The target is a bacterial carbohydrate-binding domain-containing protein.

Target sequence: MRAIISCSSDTGGGPRPLKYRVHRLAEAMPIDGNWDKPQWQKVAPLEIKNFMGEKPEHFPKAQAKVLYDDKYIYVIFRVEDQYVRAVAKEYHGEVWKDSCVEFFFTPGEDVSLGYFNLEVNCGGTALFHFQKIPRKDARSIDVADMEQIEIAHSLPKVVEPEITMPTTWTIEYRLPIGVLEKYGQVIRPAPGVVWRANFYKCGDDTSHPHWLTWSVIDKPEPDFHLPQFFGVLEFTQ

Starting minibinder sequence: MTLEELFEEVLELVRQVVELAEERPGDEEVKRMRRKFYAQIHNAHEMGEPDAKRLLGKAIEDERAFIAAVRARS

The two are predicted to dock like this:
């Protein structure tokens, strides 16, 4: 098992990437958005609590958990939020402008393989790209492939007007590994395998925008498309 | 301007807005506009290069106008 993260940039004095152990899901799990169901109860959450530049005024508590099996990556997010919006309704819509949770990952240890960005607003609407060079070669995942991602959301698909009171919401999905393989090279999860990844919470068009990360991004302004700062997912039993 | 040059200019203008916010604690308009300008930077990172350039070009114009207006009223 490799514990050291190789960074291709000359930022070797940057922050130490976080690690999260991804355990194998033993038995099938319904995708229903229930944070408290038995399959998730013993899984330690990761905390999406770092920021770039100034600490935002609105600082929701955002957590995620990850599991895997031979076919799928399973992710659940739980957000204790207050300024909650979802108006994007179509695949690949501008979901980052809504109350949004994001999973960026290279399906392997070497970030030069490229990365996927799966962005899901609180209403369950998803944007999903694969790219090697941010902003230059992004490919949208085909809608037919997007439809193979089972997504549950605790809030309605549309949340408008913005909710401005304490509101806890969840997003849960299972992501077919086979879908990833259609777009890039994938080192399939197994004990000892490492993926590079980060998790984010944002809400650009909410009344109180914020940009939170799991692993630290050492930049003074909000940019999530920085795979050199990805943390480490260690797949284990 | 290249995309990199546009980002550099927007970031310098945002730094000036941050200074204005620090000089004017309690000015809700400056605080709101600071958040909006940060959001425009993040939006530009989410876009393909032609759209990002258009957004940043507009953001620069808006930031310059806002900074000038705030300074004029103080």
């Amino acid at each position: 098992m490799r514990a050291i993260i190789s960074c291709s940039s000359d930022t070797g004095g940057g922050p130490r990437p976080l690690k999260y152990r991804v355990h194998r899901l033993a038995e099938a799990m319904p995708i229903d958005g229930n944070w408290d169901k038995p399959q998730w109860q013993k899984v330690a959450p990761l905390e999406i609590k770092n920021f770039m530049g100034e600490k935002p005024e609105h600082f929701p508590k955002a957590q995620a958990k990850v599991l895997y099996d031979d076919k799928y990556i399973y992710v659940i997010f739980r957000v204790e939020d207050q300024y909650v919006r979802a108006v994007a309704k179509e695949y690949h819509g501008e979901v980052w402008k809504d109350s949004c949770v994001e999973f960026f990952f290279t399906p392997g240890e070497d970030v030069s393989l490229g990365y996927f960005n799966l962005e899901v607003n609180c209403g369950g609407t998803a944007l999903f790209h694969f790219q090697k060079i941010p902003r230059k070669d992004a490919r949208s995942i085909d809608v037919a492939d997007m439809e193979q991602i089972e997504i549950a959301h605790s809030l309605p698909k549309v949340v408008e007007p913005e909710i401005t009171m304490p509101t806890t919401w969840t997003i849960e999905y299972r992501l077919p590994i086979g879908v990833l393989e259609k777009y890039g090279q994938v080192i399939r999860p197994a004990p000892g395998v490492v993926w590079r990844a980060n998790f984010y919470k944002c809400g650009d068009d909410t009344s109180h925008p914020h940009w939170l990360t799991w692993s630290v991004i050492d930049k003074p302004e909000p940019d999530f498309h920085l795979p050199q700062f990805f943390g480490v997912l260690e797949f284990t039993q | 301007m290249t995309l990199e040059e546009l980002f550099e200019e927007v970031l310098e203008l945002v730094r000036q807005v941050v200074e204005l916010a620090e000089e004017r604690p309690g000015d809700e308009e400056v605080k709101r506009m600071r958040r909006k300008f940060y959001a425009q930077i993040h939006n530009a990172h989410e876009m393909g290069e032609p759209d990002a350039k258009r957004l940043l070009g507009k953001a620069i114009e808006d930031e310059r106008a806002f900074i000038a207006a705030v300074r004029a009223r103080s």

All structures, and the effect of every substitution, are computed predictions rather than measurements.

The first variant takes the starting design as its template and substitutes I to L at position 41 and E to L at position 49. Binder I41, in helix 2, rests against target E221, while E49, in helix 3, only grazes target R135 and K136. The variant ranks worse and is dropped. L41 keeps the contact with E221, but L49 finds no stable partner. Removing an acid near basic target residues may be the cost, though neither substitution is tested alone.

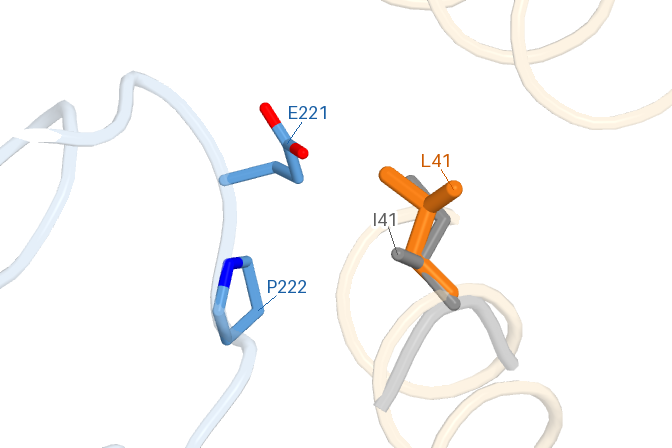
I to L at position 41 beside target E221 and P222, with the old side chain gray, the new one orange and target residues blue. The close-ups each come from a single predicted structure, whose polar contacts are dashed; only those that persist from model to model count as bonds in the text.

The second variant combines I to N at position 41 with E to N at position 46, both in helix 2. I41 leans on target E221; E46 lies against target W96 and hydrogen-bonds to H225, close to the acidic E102 and E119. This pair is predicted to be strongly deleterious, and the template stays. Both asparagines keep those packing and hydrogen-bond partners, N41 adds a hydrogen bond to the target P222 backbone, and binder L11 reaches target P220. The contacts do not explain the drop, although losing hydrophobic bulk at position 41 could contribute.

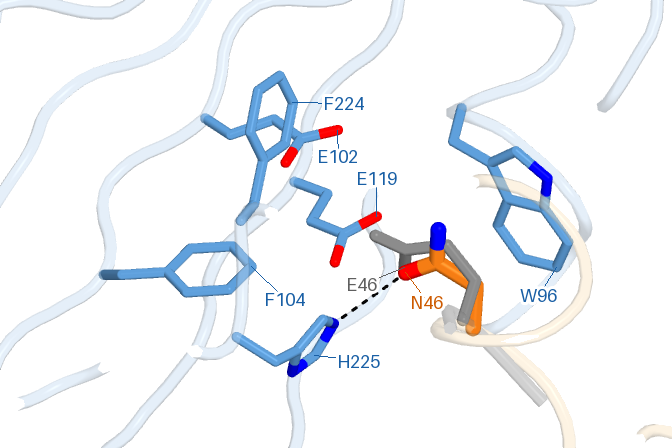
E to N at position 46, among target W96, E102, E119 and H225.

Next come L to K at position 11, in helix 1, and A to F at position 39, in helix 2. L11 touches target E221, and A39 sits against target W211. The variant ranks far worse and is discarded. It cannot be placed reliably on the target, so there are no new contacts to read. A phenyl ring may not fit where a methyl group did, or lysine may disturb the packing of helix 1.

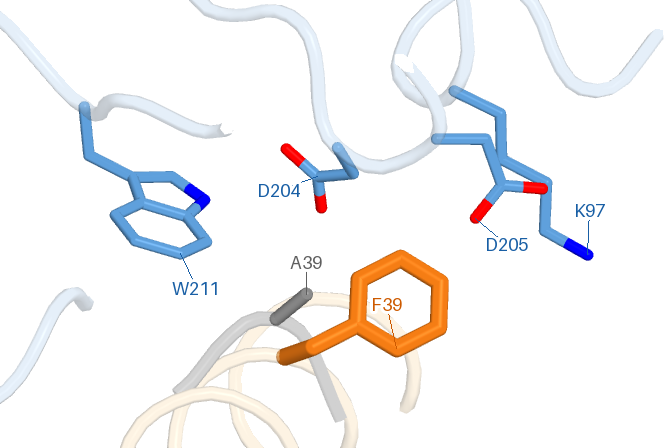
A to F at position 39, with target K97, D204, D205 and W211.

Another variant pairs I to L at position 41 with N to H at position 43. In the template, I41 meets target E221, and N43, in helix 2, hydrogen-bonds to target W96. The combination is predicted to be neutral, leaving the template as it is. L41 still meets E221, while H43 lies against target W96, K97 and D204 and hydrogen-bonds to D204. This hints that position 49 caused the first variant's loss, unless histidine is masking a cost of L41 here.

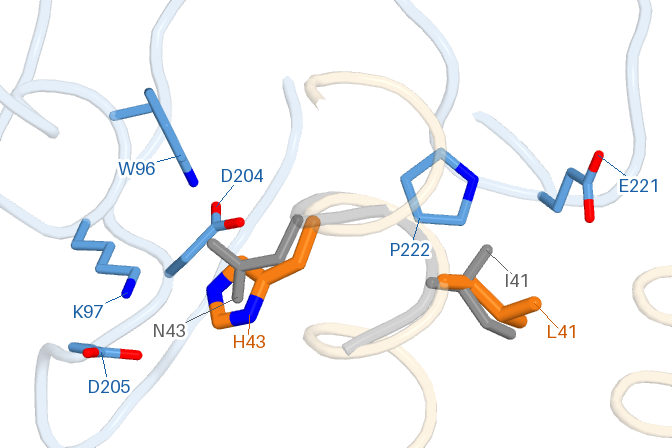
N to H at position 43 and I to L at position 41, near target W96, K97, D204 and E221.

Two neighbors in helix 2 change together, R to K at position 34 and R to Q at position 35. R34 forms a salt bridge with target E54; R35 forms one with target E57 and touches P209. The variant ranks better and becomes the template. K34 preserves the bridge to E54, whereas Q35 stays on P209 and gives up the bridge to E57. The contacts alone do not account for the gain. Replacing adjacent arginines might ease crowding or charge repulsion along the helix.

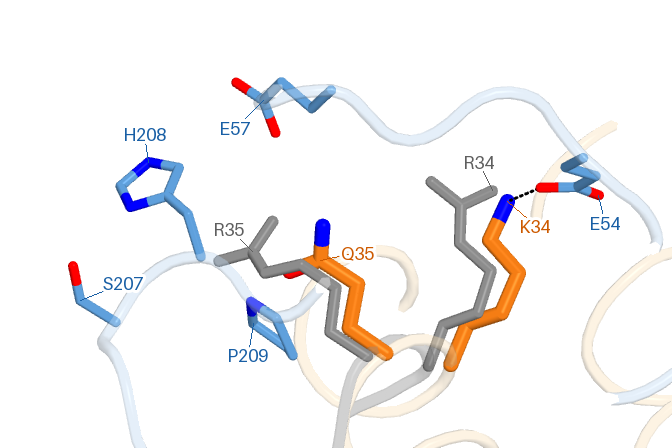
R to K at position 34 and R to Q at position 35, with target E54, E57 and P209.

The sixth variant carries L to H at position 11, I to L at position 41 and A to I at position 44. L11 and I41 both rest on target E221, and A44, in helix 2, just brushes target R135. These substitutions are expected to hurt badly, and none is kept. H11 now hydrogen-bonds to E221, while L41 and I44 behave much like their predecessors. Binder F7 also reaches target R135, and binder Y38 hydrogen-bonds to the target P220 backbone. A polar residue at 11 or extra bulk at 44 may shift how the helices sit together.

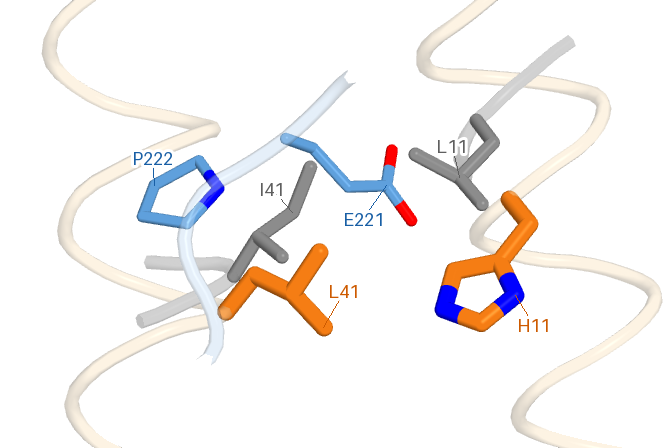
L to H at position 11 and I to L at position 41, beside target E221 and P222.

N to S at position 43 is then tried with E to K at position 46. Both original residues contact target W96, and E46 hydrogen-bonds to target H225 while sitting near the like charges of E102 and E119. The pair is predicted to be beneficial and enters the template. S43 keeps a hydrogen bond to W96. K46 loses the bond to H225 but lies along W96 and forms salt bridges with E102 and E119, and binder A39 gains contact with target D204. Turning repulsion into attraction is a plausible explanation, though the serine's share cannot be separated.

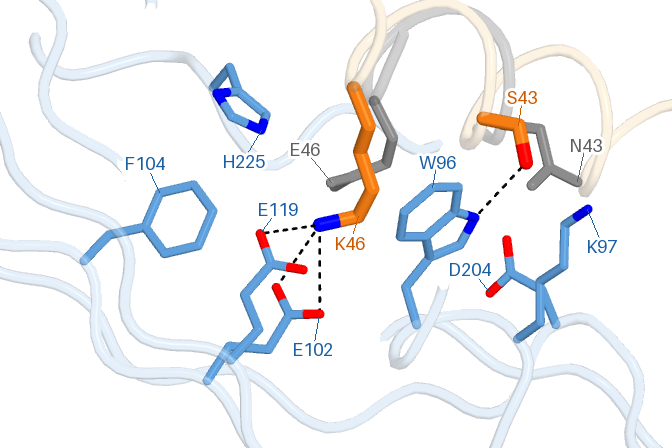
E to K at position 46 and N to S at position 43, among target W96, E102, E119 and H225.

The eighth variant makes three substitutions: E to K at position 12, Y to F at position 38 and M to L at position 47. E12, in helix 1, has no lasting contact with the target; Y38, in helix 2, sits against target W211 and P222; and M47, in the following loop, skims target R135. Together the changes are expected to help, and all are carried forward. K12 remains without a partner, F38 keeps the tyrosine's contacts, and L47 settles against target W96. Binder K31 also gains a salt bridge with target E57. Added hydrophobic packing and a better charge match to this acidic site could both contribute.

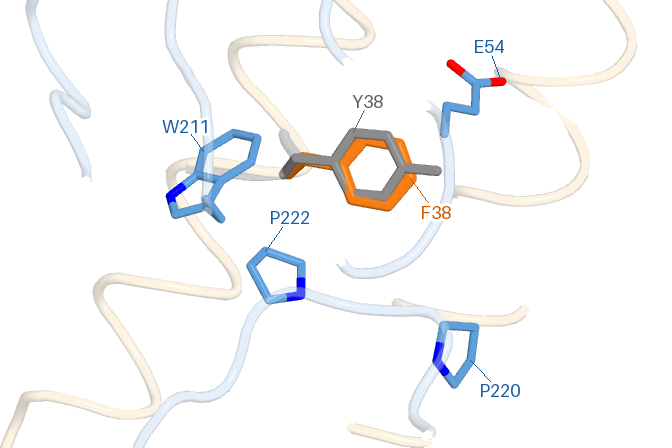
Y to F at position 38, with target E54, W211, P220 and P222.

Q to R at position 35 comes next, alongside G to D at position 48 and R to Q at position 73. Q35 touches target P209, the loop residue G48 grazes target R135, and R73, in helix 3, has no regular target partner. The variant ranks worse, so the template is unchanged. R35 regains the bridge to target E57, but binder L11 leaves target E221, and binder E49 loses the salt bridge it makes with target K136 in the template. Those losses may outweigh the new bridge, and replacing glycine could also strain the loop.

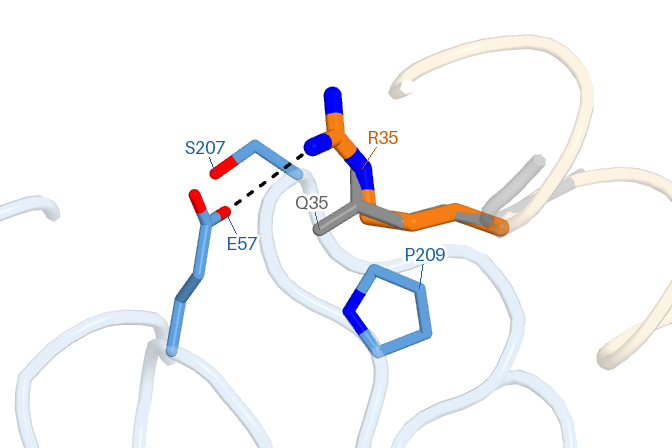
Q to R at position 35, near target E57, S207 and P209.

The tenth variant joins E to R at position 22 with Q to R at position 35. Binder E22, in helix 1, lies near the similarly charged target E54, and Q35 rests on target P209. The prediction is that this pair is deleterious, and it is set aside. R22 bridges to target E54 and R35 to target E57, yet binder K31 and E49 lose their salt bridges and L11 again parts from target E221. Both variants that restore R35 thus lose contacts elsewhere, suggesting that arginine here shifts the binder's seating, though neither isolates it.

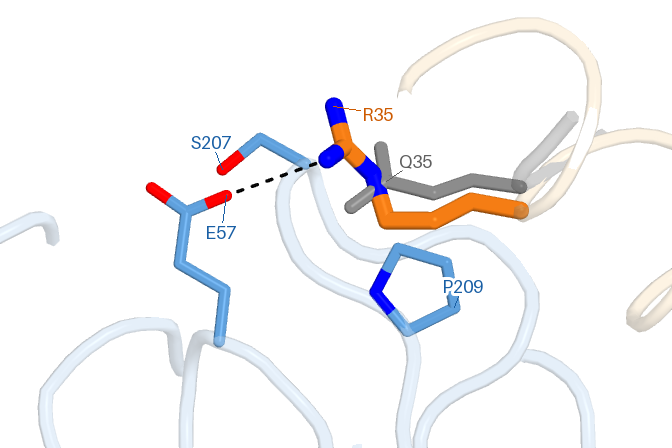
Q to R at position 35, shown with target E57, S207 and P209.

V to H at position 18 is tested with K to W at position 46. V18, in helix 1, scarcely reaches target E54, while K46 lies on target W96 and pairs with E102 and E119. This variant ranks far worse and is not retained. H18 remains marginal to the interface. W46 contacts target W96, F104, E119 and H225, but the lysine's salt bridges are gone, as is the one between binder E49 and target K136. Broader aromatic packing probably cannot replace a positive charge among these acids.

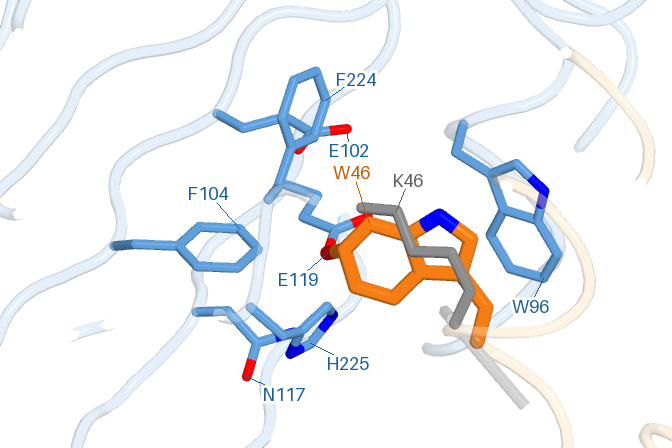
K to W at position 46, among target W96, E102, F104, E119 and H225.

The twelfth variant substitutes L to K at position 11 and I to N at position 41, the residues that rest on target E221. It is expected to hurt, and the template stands. K11 still touches E221, while N41 instead hydrogen-bonds to the target P222 backbone. Binder Q35 loses target P209, and binder E49 loses target K136. As in earlier variants with polar residues at 11 or 41, the result suggests that hydrophobic side chains here help hold the helices in place.

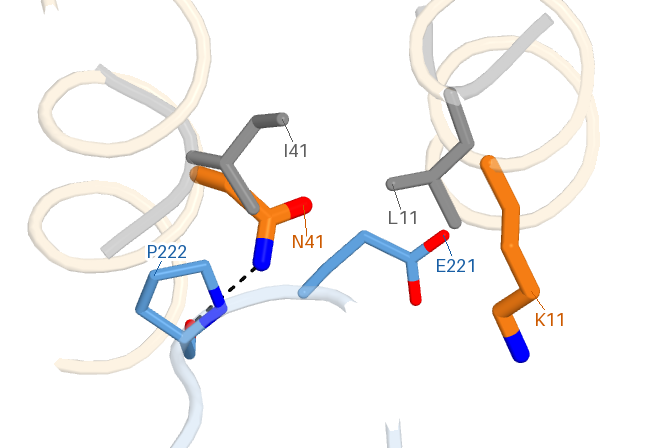
L to K at position 11 and I to N at position 41, beside target E221 and P222.

Another combination is Q to E at position 35, A to S at position 39 and L to F at position 47. On the target, Q35 touches P209, A39 meets D204 and W211, and L47 lies against W96. The set is predicted to be deleterious and is left out. E35 keeps P209 but brings a negative charge near target E57. S39 trades its packing for a hydrogen bond to the D204 backbone, and F47 stays on W96. Repulsion at 35 and lost packing at 39 are both plausible causes.

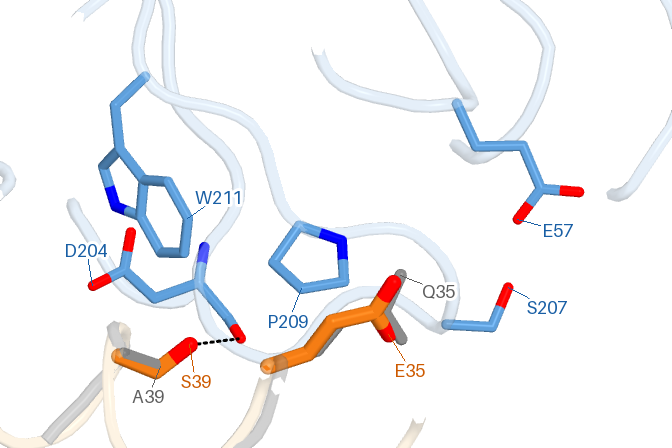
Q to E at position 35 and A to S at position 39, with target E57, D204, P209 and W211.

Q to E at position 35 returns with H to N at position 42 and K to I at position 46. Q35 touches target P209, and K46 bridges to target E102 and E119. H42, in helix 2, nestles among target W96, C202, D204, W211, P222 and F224, hydrogen-bonding to D204 and W211. The variant ranks far worse and is dropped. No dependable bound arrangement emerges. Removing both the enclosed histidine and the lysine's charge probably takes away the main anchors, but the individual effects are unresolved.

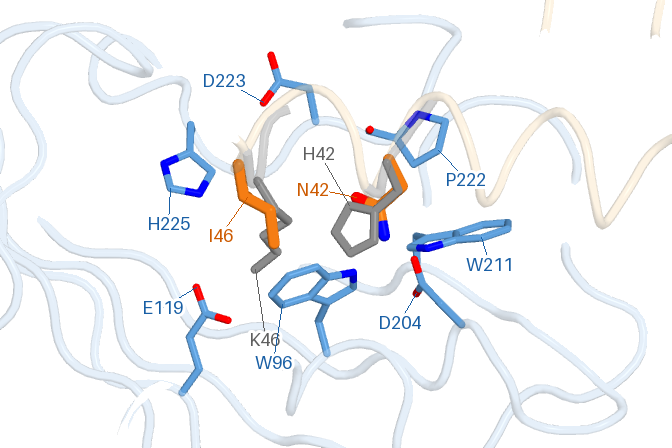
H to N at position 42 and K to I at position 46, overlaid on the template's pose near target W96, E119, D204 and W211.

The fifteenth variant makes K to A at position 34 and E to D at position 49. Binder K34 forms a salt bridge with target E54, and binder E49 forms one with target K136. These substitutions are expected to hurt, and neither is adopted. A34 makes no lasting contact, and D49 only brushes target R135. Both bridges disappear, presumably because alanine lacks the charge and aspartate lacks the reach.

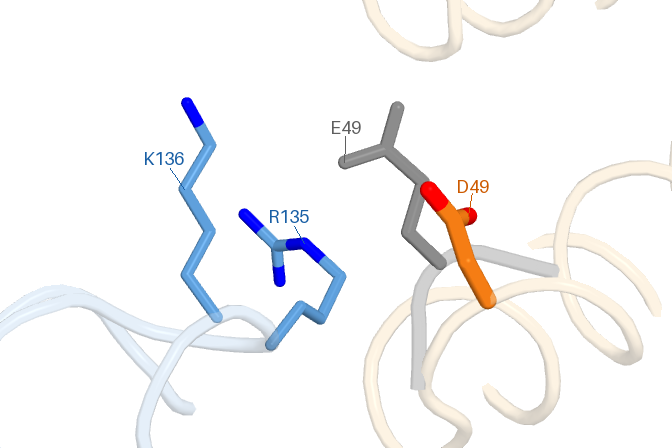
E to D at position 49, beside target R135 and K136.

The best design overall is the eighth variant, which ranks far better than the start and has a confidently predicted interface. It carries K12, K34, Q35, F38, S43, K46 and L47 in place of the original residues.

Its sequence: MTLEELFEEVLKLVRQVVELAEERPGDEEVKRMKQKFFAQIHSAHKLGEPDAKRLLGKAIEDERAFIAAVRARS

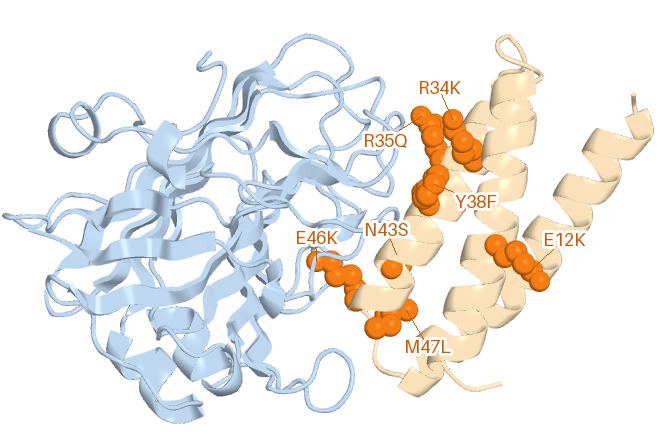
The whole final complex, with the target pale blue, the binder pale orange and side chains that differ from the start shown as orange spheres.

The predictions favor a binder that presents helix 2 to the target's aromatic and acidic residues. At its center, binder H42 sits among target W96, W211 and F224 and hydrogen-bonds to D204 and W211, while position 46 favors a lysine that can lie along target W96 and reach E102 and E119. Around them, the best design has an aromatic ring at 38 against target W211 and P222, a small alanine at 39, a hydrogen-bonding residue at 43 and a leucine at 47 next to W96. Binder H45 hydrogen-bonds to target R135 and D223, though it is never varied.

At the edges, the predictions favor aliphatic side chains at 11 and 41 against target E221, neutral glutamine at 35, lysines at 31 and 34 for target E57 and E54, and glutamate at 49 for target K136. They disfavor variants with polar residues at 11 or 41, larger side chains at 39, either charge at 35, a replaced H42, or no positive charge at 46. Since every variant changes several residues, these preferences are inferences from combinations. A new hydrogen bond or salt bridge often appears in a variant that ranks worse, so each should be weighed against what the rest of the interface gives up.